# A minibinder against a Kribbella immunity protein domain

## How the starting design sits

We start with a 68-residue minibinder whose four helices all touch the target, an Immunity protein 35 domain-containing protein from Kribbella.

Target sequence: MRLTDARAAAATFLESIEPPGEPLRLATDDEHVADVGWAWVFAWSTAQWFDTGEGHPPLGGGPIVVVKSTRDTWMLGSATPYEEQLKVYAAERGLEHTDPGAEAATELAAWLTAQGPVTVTPADLATWRRRDVGDWWLFEMPGITDTMFLVGEAVVYEFHPSRMSVDEALAAAGGTG

Starting binder: MSLPEEYYRRFMEAAARMRSRKELLEAARRIVDESGIEDPETKEKIALSLIAIPPPGVPLKEWIRLQR

This is the structural model for those sequences.
């Protein structure tokens, strides 16, 4: 499940718990979304908090979890450490071995295989530095290669950080879809 | 029973510098105590709600790790 699909599931969940007259919203910035490998996790608050920066976040609960394989969706409770709750859920369902960005690594490996004469597997990318940048995963080719990849939904955008910043690459990649 | 906005702001400013769940809960409980709310169950619910959502400027991944 990609971030866009998971965000839709989390938004539907928020709508289901929204009190009358108090609109709830997911955080829209990438810093308030987490990929824990087997799930996406979303921060949320009231629409007023996000629109105006005034007031306070709602009382009641913690971040929303969306499981990538099942679309199961729930809100974390702050009475127990979040990482412990996530570990228990994953252990009960055999999800502990899912790496962050694994879907993106699979897509990048397939794309690289299509570009060159050699087959690239997701295991070949295991040492590549990677980070979540929202609807994209950023991969750094190892060594002194001046090469990075943005991996989105069925899209790979190659760029050279010496010539184009990550922000410039994100703008360019969004224009290719 | 809600916490006055000034206490939320005080907690959020302090929380950005906390390094553990223990520190977060202690700070949240102090803020709730100072607010004058007396019912113990209500005080604990509010304290737990304060530590539920990351303060502005704190990435969610770091907030999850902080609460180990």
């Amino acid at each position: 499940m990609r971030l866009t699909d998971a965000r839709a599931a989390a938004a539907t969940f928020l709508e289901s718990i929204e009190p009358p007259g108090e609109p709830l919203r997911l955080a829209t910035d990438d810093e308030h979304v987490a990929d824990v490998g087997w799930a996406w996790v979303f921060a949320w608050s009231t629409a007023q908090w996000f629109d105006t920066g005034e007031g306070h976040p709602p009382l009641g609960g913690g971040p929303i979890v969306v499981v990538k394989s099942t679309r199961d969706t729930w809100m974390l409770g702050s009475a127990t450490p979040y990482e412990e709750q996530l570990k228990v859920y994953a252990a009960e369902r055999g999800l502990e071995h899912t790496d962050p960005g694994a879907e993106a690594a699979t897509e990048l490996a397939a794309w690289l295989t299509a570009q060159g004469p050699v087959t690239v597997t997701p295991a070949d990318l295991a040492t590549w530095r990677r980070r979540d940048v929202g609807d994209w995963w950023l991969f750094e080719m190892p060594g002194i290669t001046d090469t990075m990849f943005l991996v989105g939904e069925a899209v790979v955008y190659e760029f050279h950080p010496s010539r184009m910043s990550v922000d410039e690459a994100l703008a360019a990649a969004g224009g290719t879809g | 029973m809600s916490l006055p906005e000034e206490y939320y702001r005080r907690f959020m400013e302090a929380a950005a510098r906390m390094r553990s769940r223990k520190e977060l809960l202690e700070a949240a409980r102090r803020i709730v105590d100072e607010s004058g709310i007396e019912d113990p169950e209500t005080k604990e619910k509010i304290a737990l709600s304060l530590i539920a959502i990351p303060p502005p400027g704190v990435p969610l991944k770091e907030w999850i790790r902080l609460q180990r």

Binder L60, on helix 4, nestles among target H32, V33, A34, V41, F42, A43 and P63, while W63, I64 and Q67 lie against target Y82. Binder R21 and L48 hold the target loop around S78 and A79, I53 rests on target W44, and helix 1 meets target G55 and H56.

Every structure here, and every verdict on whether an edit helps, hurts or preserves binding, is computed rather than measured. Each variant is built on the best design so far, which we call the baseline. Edits always refer to the binder.

## Helix 3 and the loop that follows

R9E/L48Q: predicted binding deteriorates sharply, and the variant has no reliable placement on the target. Binder R9, on helix 1, has no persistent contact to lose, whereas L48 leans on target A79 and hydrogen-bonds through its backbone to S78. A charge reversal and a polar replacement arrive together, so we cannot assign the blame.

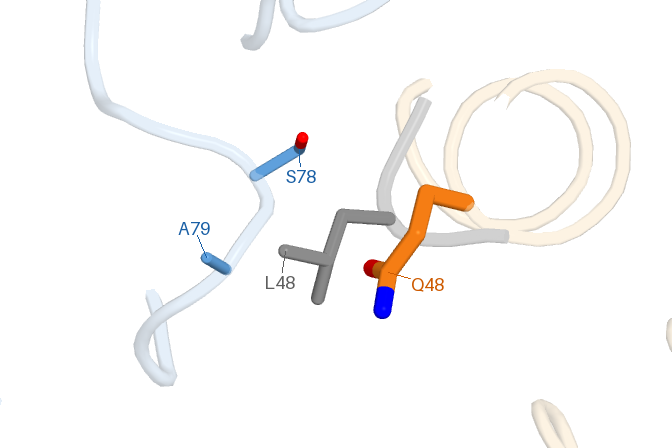
L48Q beside target S78 and A79, with the old side chain gray, the new one orange and target residues blue. Dashes in these pictures mark polar contacts in a single prediction; the description keeps to bonds found in a majority of the models.

Predicted binding with M1L/I53Y improves. At the N-terminus, leucine settles against target L59, which methionine only grazes. Tyrosine keeps isoleucine's contact with target W44, and its ring plausibly suits that aromatic neighborhood. Binder L3 gains a backbone hydrogen bond to target H56, while P54 and V58 let go of target A43 and H32. We carry both edits forward as the new baseline, without knowing their separate shares.

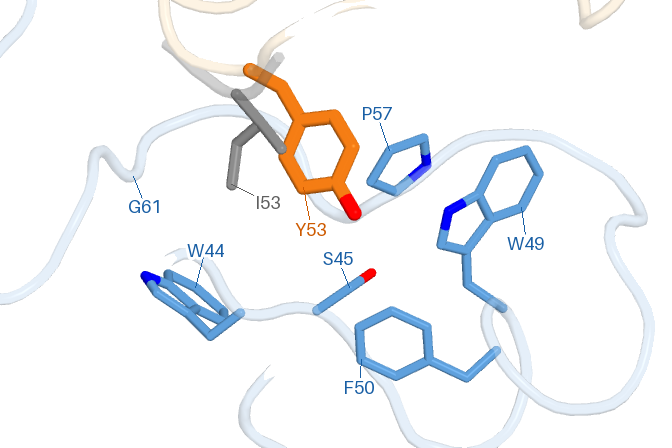
I53Y among target W44, W49, F50 and P57.

## Around the rim

The R9I/R65H variant should bind about as well as the baseline. Isoleucine gives up arginine's glancing contact with target G53, E54 and G55. On helix 4, histidine hydrogen-bonds to target E83, which R65 hardly reaches, but binder R68 loses its salt bridge to that glutamate. These changes may offset each other, and the baseline stays.

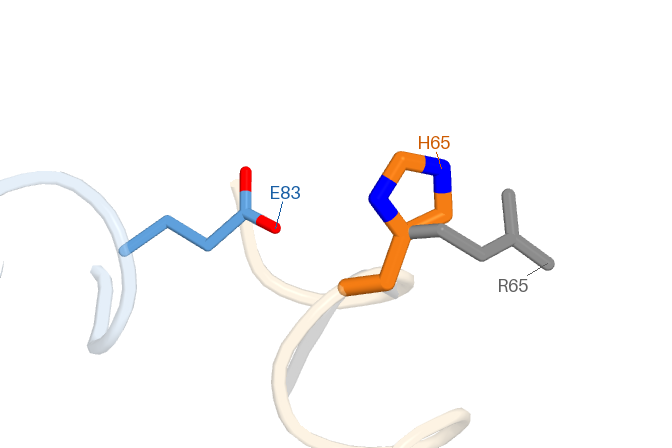
R65H next to target E83.

In the P54N variant, binding is modelled to be about as strong as in the baseline. Asparagine reaches target A43, where this loop proline has no lasting contact. Binder W63 and Q67 gain contacts with target Y82, and E5 with target E54, while L3 loses its bond to H56. The rearrangement brings no net benefit, so we keep proline.

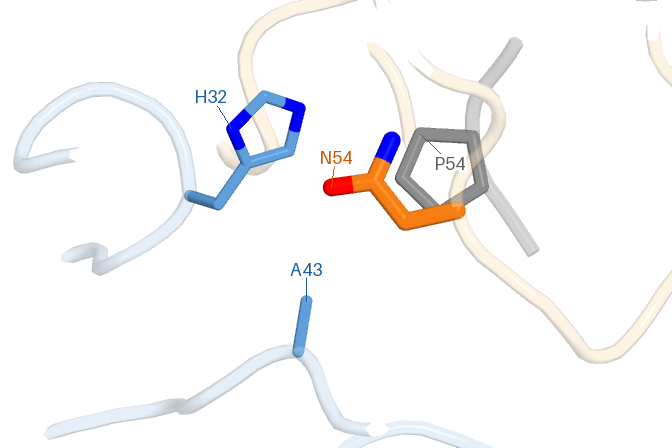
P54N near target H32 and A43.

R9Q: predicted binding holds steady. Like isoleucine, glutamine drops the faint contact with target G53 through G55. Binder Y53 picks up target H32 and W63 picks up Y82, while the L3 bond again disappears. We leave the baseline alone, and infer that position 9 does not need a positive charge.

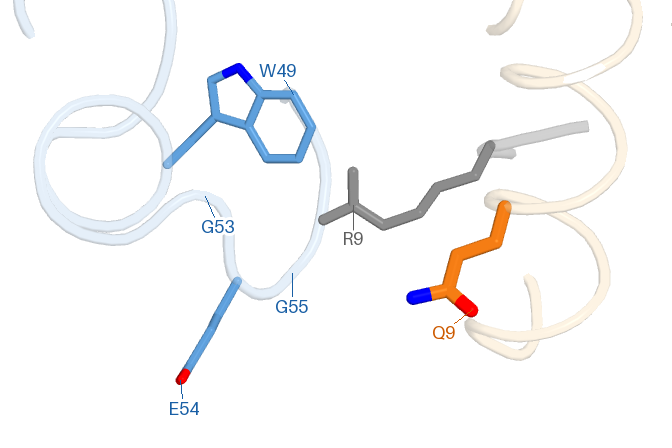
R9Q near target G53, E54 and G55.

## Helix 4 and its approach

Computed binding with I64V holds. The shorter valine loses isoleucine's contacts with target V41 and Y82. A backbone hydrogen bond to target E83 appears, and the R68 salt bridge goes. This spot seems to tolerate a smaller hydrophobic residue, but with nothing gained, isoleucine stays.

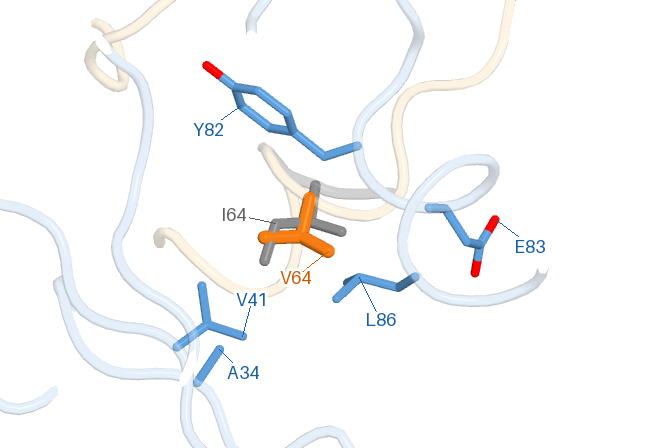
I64V among target V41, Y82, E83 and L86.

The G57P variant should bind far less tightly than the baseline, and the model finds no convincing pose for it. Binder G57 only brushes target E31, so lost contact explains little. Glycine can adopt backbone angles that proline cannot, and the likely problem is distortion of the loop that delivers L60 to the target.

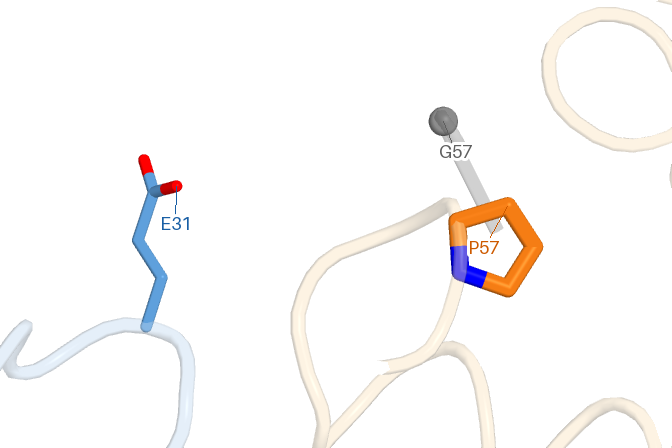
G57P beside target E31.

## Helix 2 and the target's S78 to Y82 stretch

In the R21K/L48N variant, predicted binding is weaker than in the baseline. Arginine hydrogen-bonds to the backbone of target S78 and A79 and lies against P81; lysine keeps none of this. Asparagine still touches A79 but loses the backbone bond to S78. Binder Y53 gains target H32, W49 and F50, without making up the difference. Arginine's broad, branched tip may suit this backbone better than lysine's single amine, though neither edit is isolated.

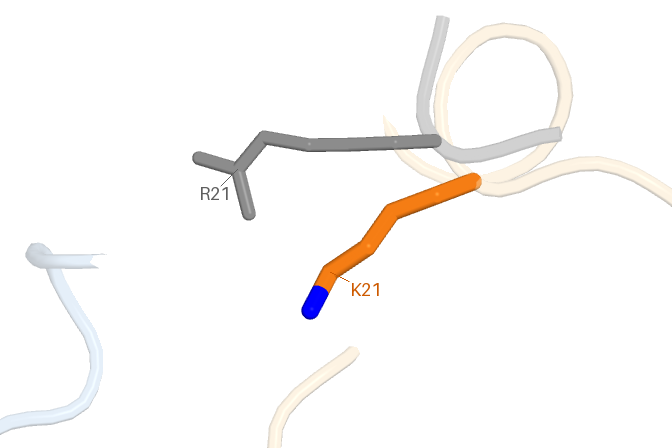
R21K, with the old binder laid onto the new pose and no target residue close enough to draw.

A28F/Q67R: predicted binding deteriorates severely, leaving no trustworthy pose. Binder A28, on helix 2, makes no regular target contact, while Q67 rests on target Y82. Phenylalanine could crowd the binder's own fold, or arginine could disturb the fit at Y82. This pair cannot tell us which.

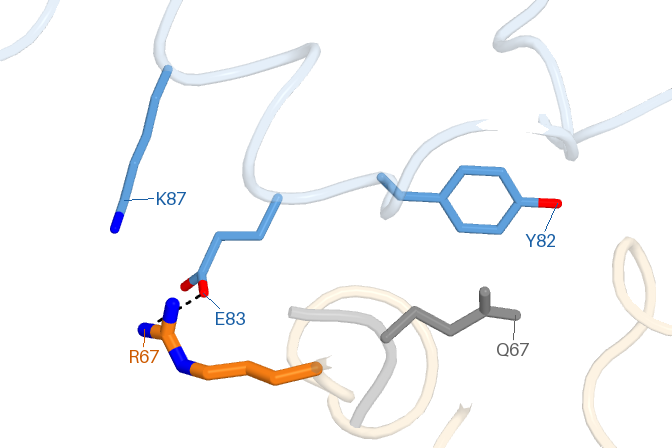
Q67R near target Y82, E83 and K87.

## The hydrophobic patch around target V41

Predicted binding with L60S/Q67W worsens drastically, again without a dependable pose. Binder L60 covers the patch from target V33 and A34 across to V41, F42 and P63, and its backbone bonds to E31. A small, polar serine would leave much of that surface unfilled. That is a natural explanation, but bulky tryptophan also replaces the glutamine against target Y82 and may contribute.

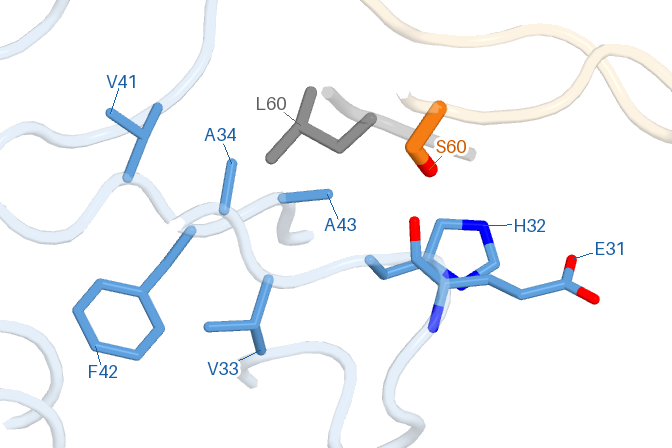
L60S, with the variant laid onto the earlier design's pose, among target E31, H32, V33, A34, V41, F42 and A43.

## Along helix 3

The S49A variant should bind more tightly than the baseline. Alanine keeps the contact with target L59 and gives up serine's hydrogen bond to the backbone of G60. Binder Y53 gains target W49, E5 gains E54, and Q67 bonds backbone to backbone with Y82, although the R68 salt bridge is lost. Alanine favors helices and is easier to bury than a hydroxyl, which may outweigh the missing bond. S49A joins the baseline.

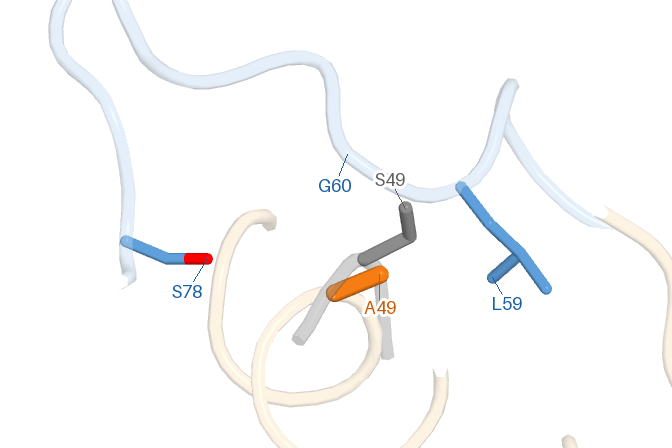
S49A beside target L59, G60 and S78.

In the I51L variant, predicted binding is stronger than in the baseline. Both side chains merely skim target S78 and Y82, so the contacts do not explain the gain. Leucine generally fits a helix better than beta-branched isoleucine and may steady helix 3. We carry I51L forward too.

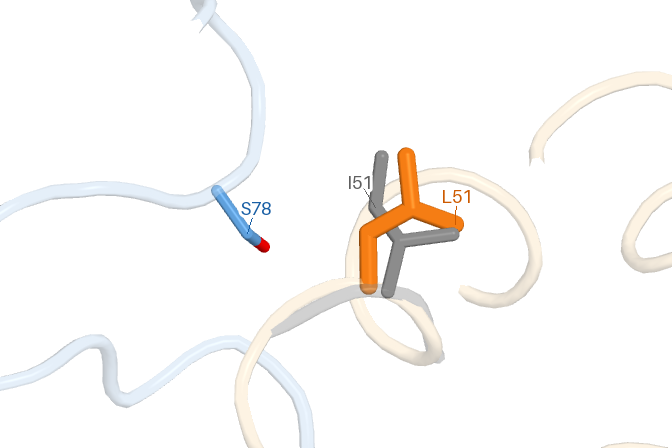
I51L near target S78.

L48H: predicted binding holds steady. Histidine preserves both the contact with target A79 and the backbone bond to S78, while binder Q67 loses its backbone bond to Y82. We keep leucine, but it is evidently not essential, so polarity alone is a doubtful explanation for the earlier pairs containing L48Q and L48N.

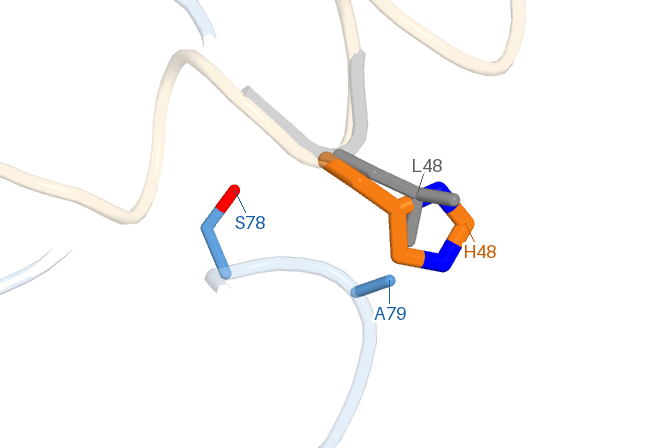
L48H beside target S78 and A79.

## The N-terminus and the aromatic cluster

Computed binding with L1M/Y53I worsens greatly, and no credible pose remains. This restores the starting residues at both positions. In the current baseline, binder L1 only grazes target H56 and L59, whereas Y53 touches H32, A43, W44, W49 and P57. That points toward the tyrosine as the larger loss, but only by inference, since the two again change together.

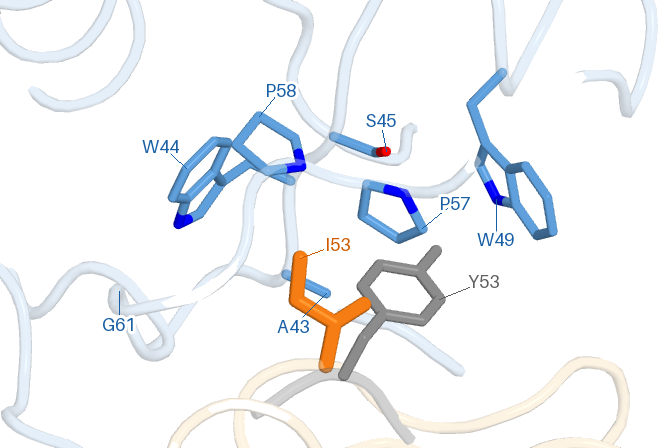
Y53I among target A43, W44, W49 and P57.

The L3Y variant should bind far less tightly than the baseline. Binder L3 bonds through its backbone to target H56, while tyrosine makes no sustained contact. Binder Y8 gains target W49, but E5, Q67 and R68 lose contacts with target E54, Y82 and E83. The H56 bond has vanished before at little cost, so the larger ring may instead be shifting how the whole binder sits.

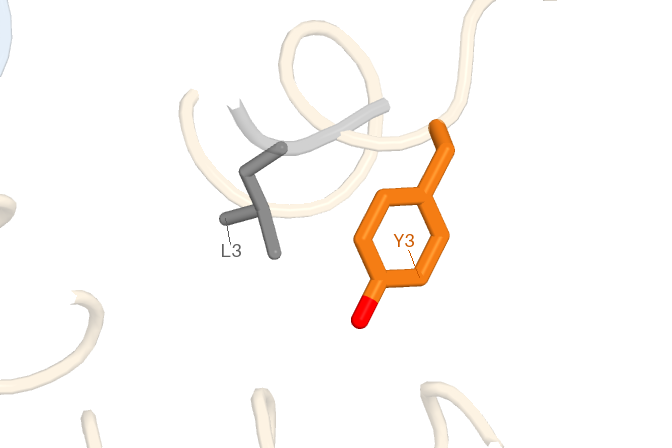
L3Y, with the old binder laid onto the new pose and no target residue close enough to draw.

## What this target wants

The best design carries M1L/S49A/I51L/I53Y. It is predicted to bind far better than the starting design, with a confidently modelled interface.

Final binder: LSLPEEYYRRFMEAAARMRSRKELLEAARRIVDESGIEDPETKEKIALALLAYPPPGVPLKEWIRLQR

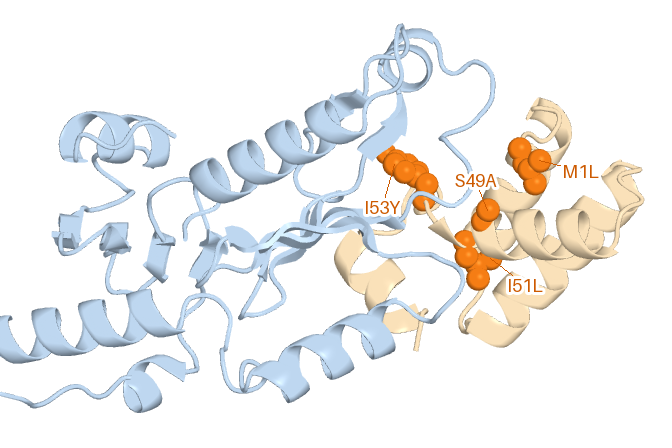
The final complex, with the target pale blue, the binder pale orange and side chains that differ from the start as orange spheres.

The predictions favor two broad contacts: a hydrophobic side chain at binder position 60, filling the patch around target V41, and an aromatic one at 53, against target W44 and W49. They also favor keeping binder R21 on the backbone of target S78 and A79, and W63, I64 and Q67 around target Y82. The support for positions 21, 53, 60 and 67 comes from contacts and paired edits, and W63 is never varied.

On helix 3, single edits favor alanine at 49 and leucine at 51. There is latitude elsewhere: predicted binding tolerates glutamine at 9, histidine at 48, asparagine at 54 and valine at 64, and the salt bridge from binder R68 to target E83 appears dispensable.

The clearest things to avoid, in these predictions, are proline at 57 and tyrosine at 3. Neither original side chain makes much contact with the target, which suggests that preserving the binder's shape matters alongside the chemistry of its surface.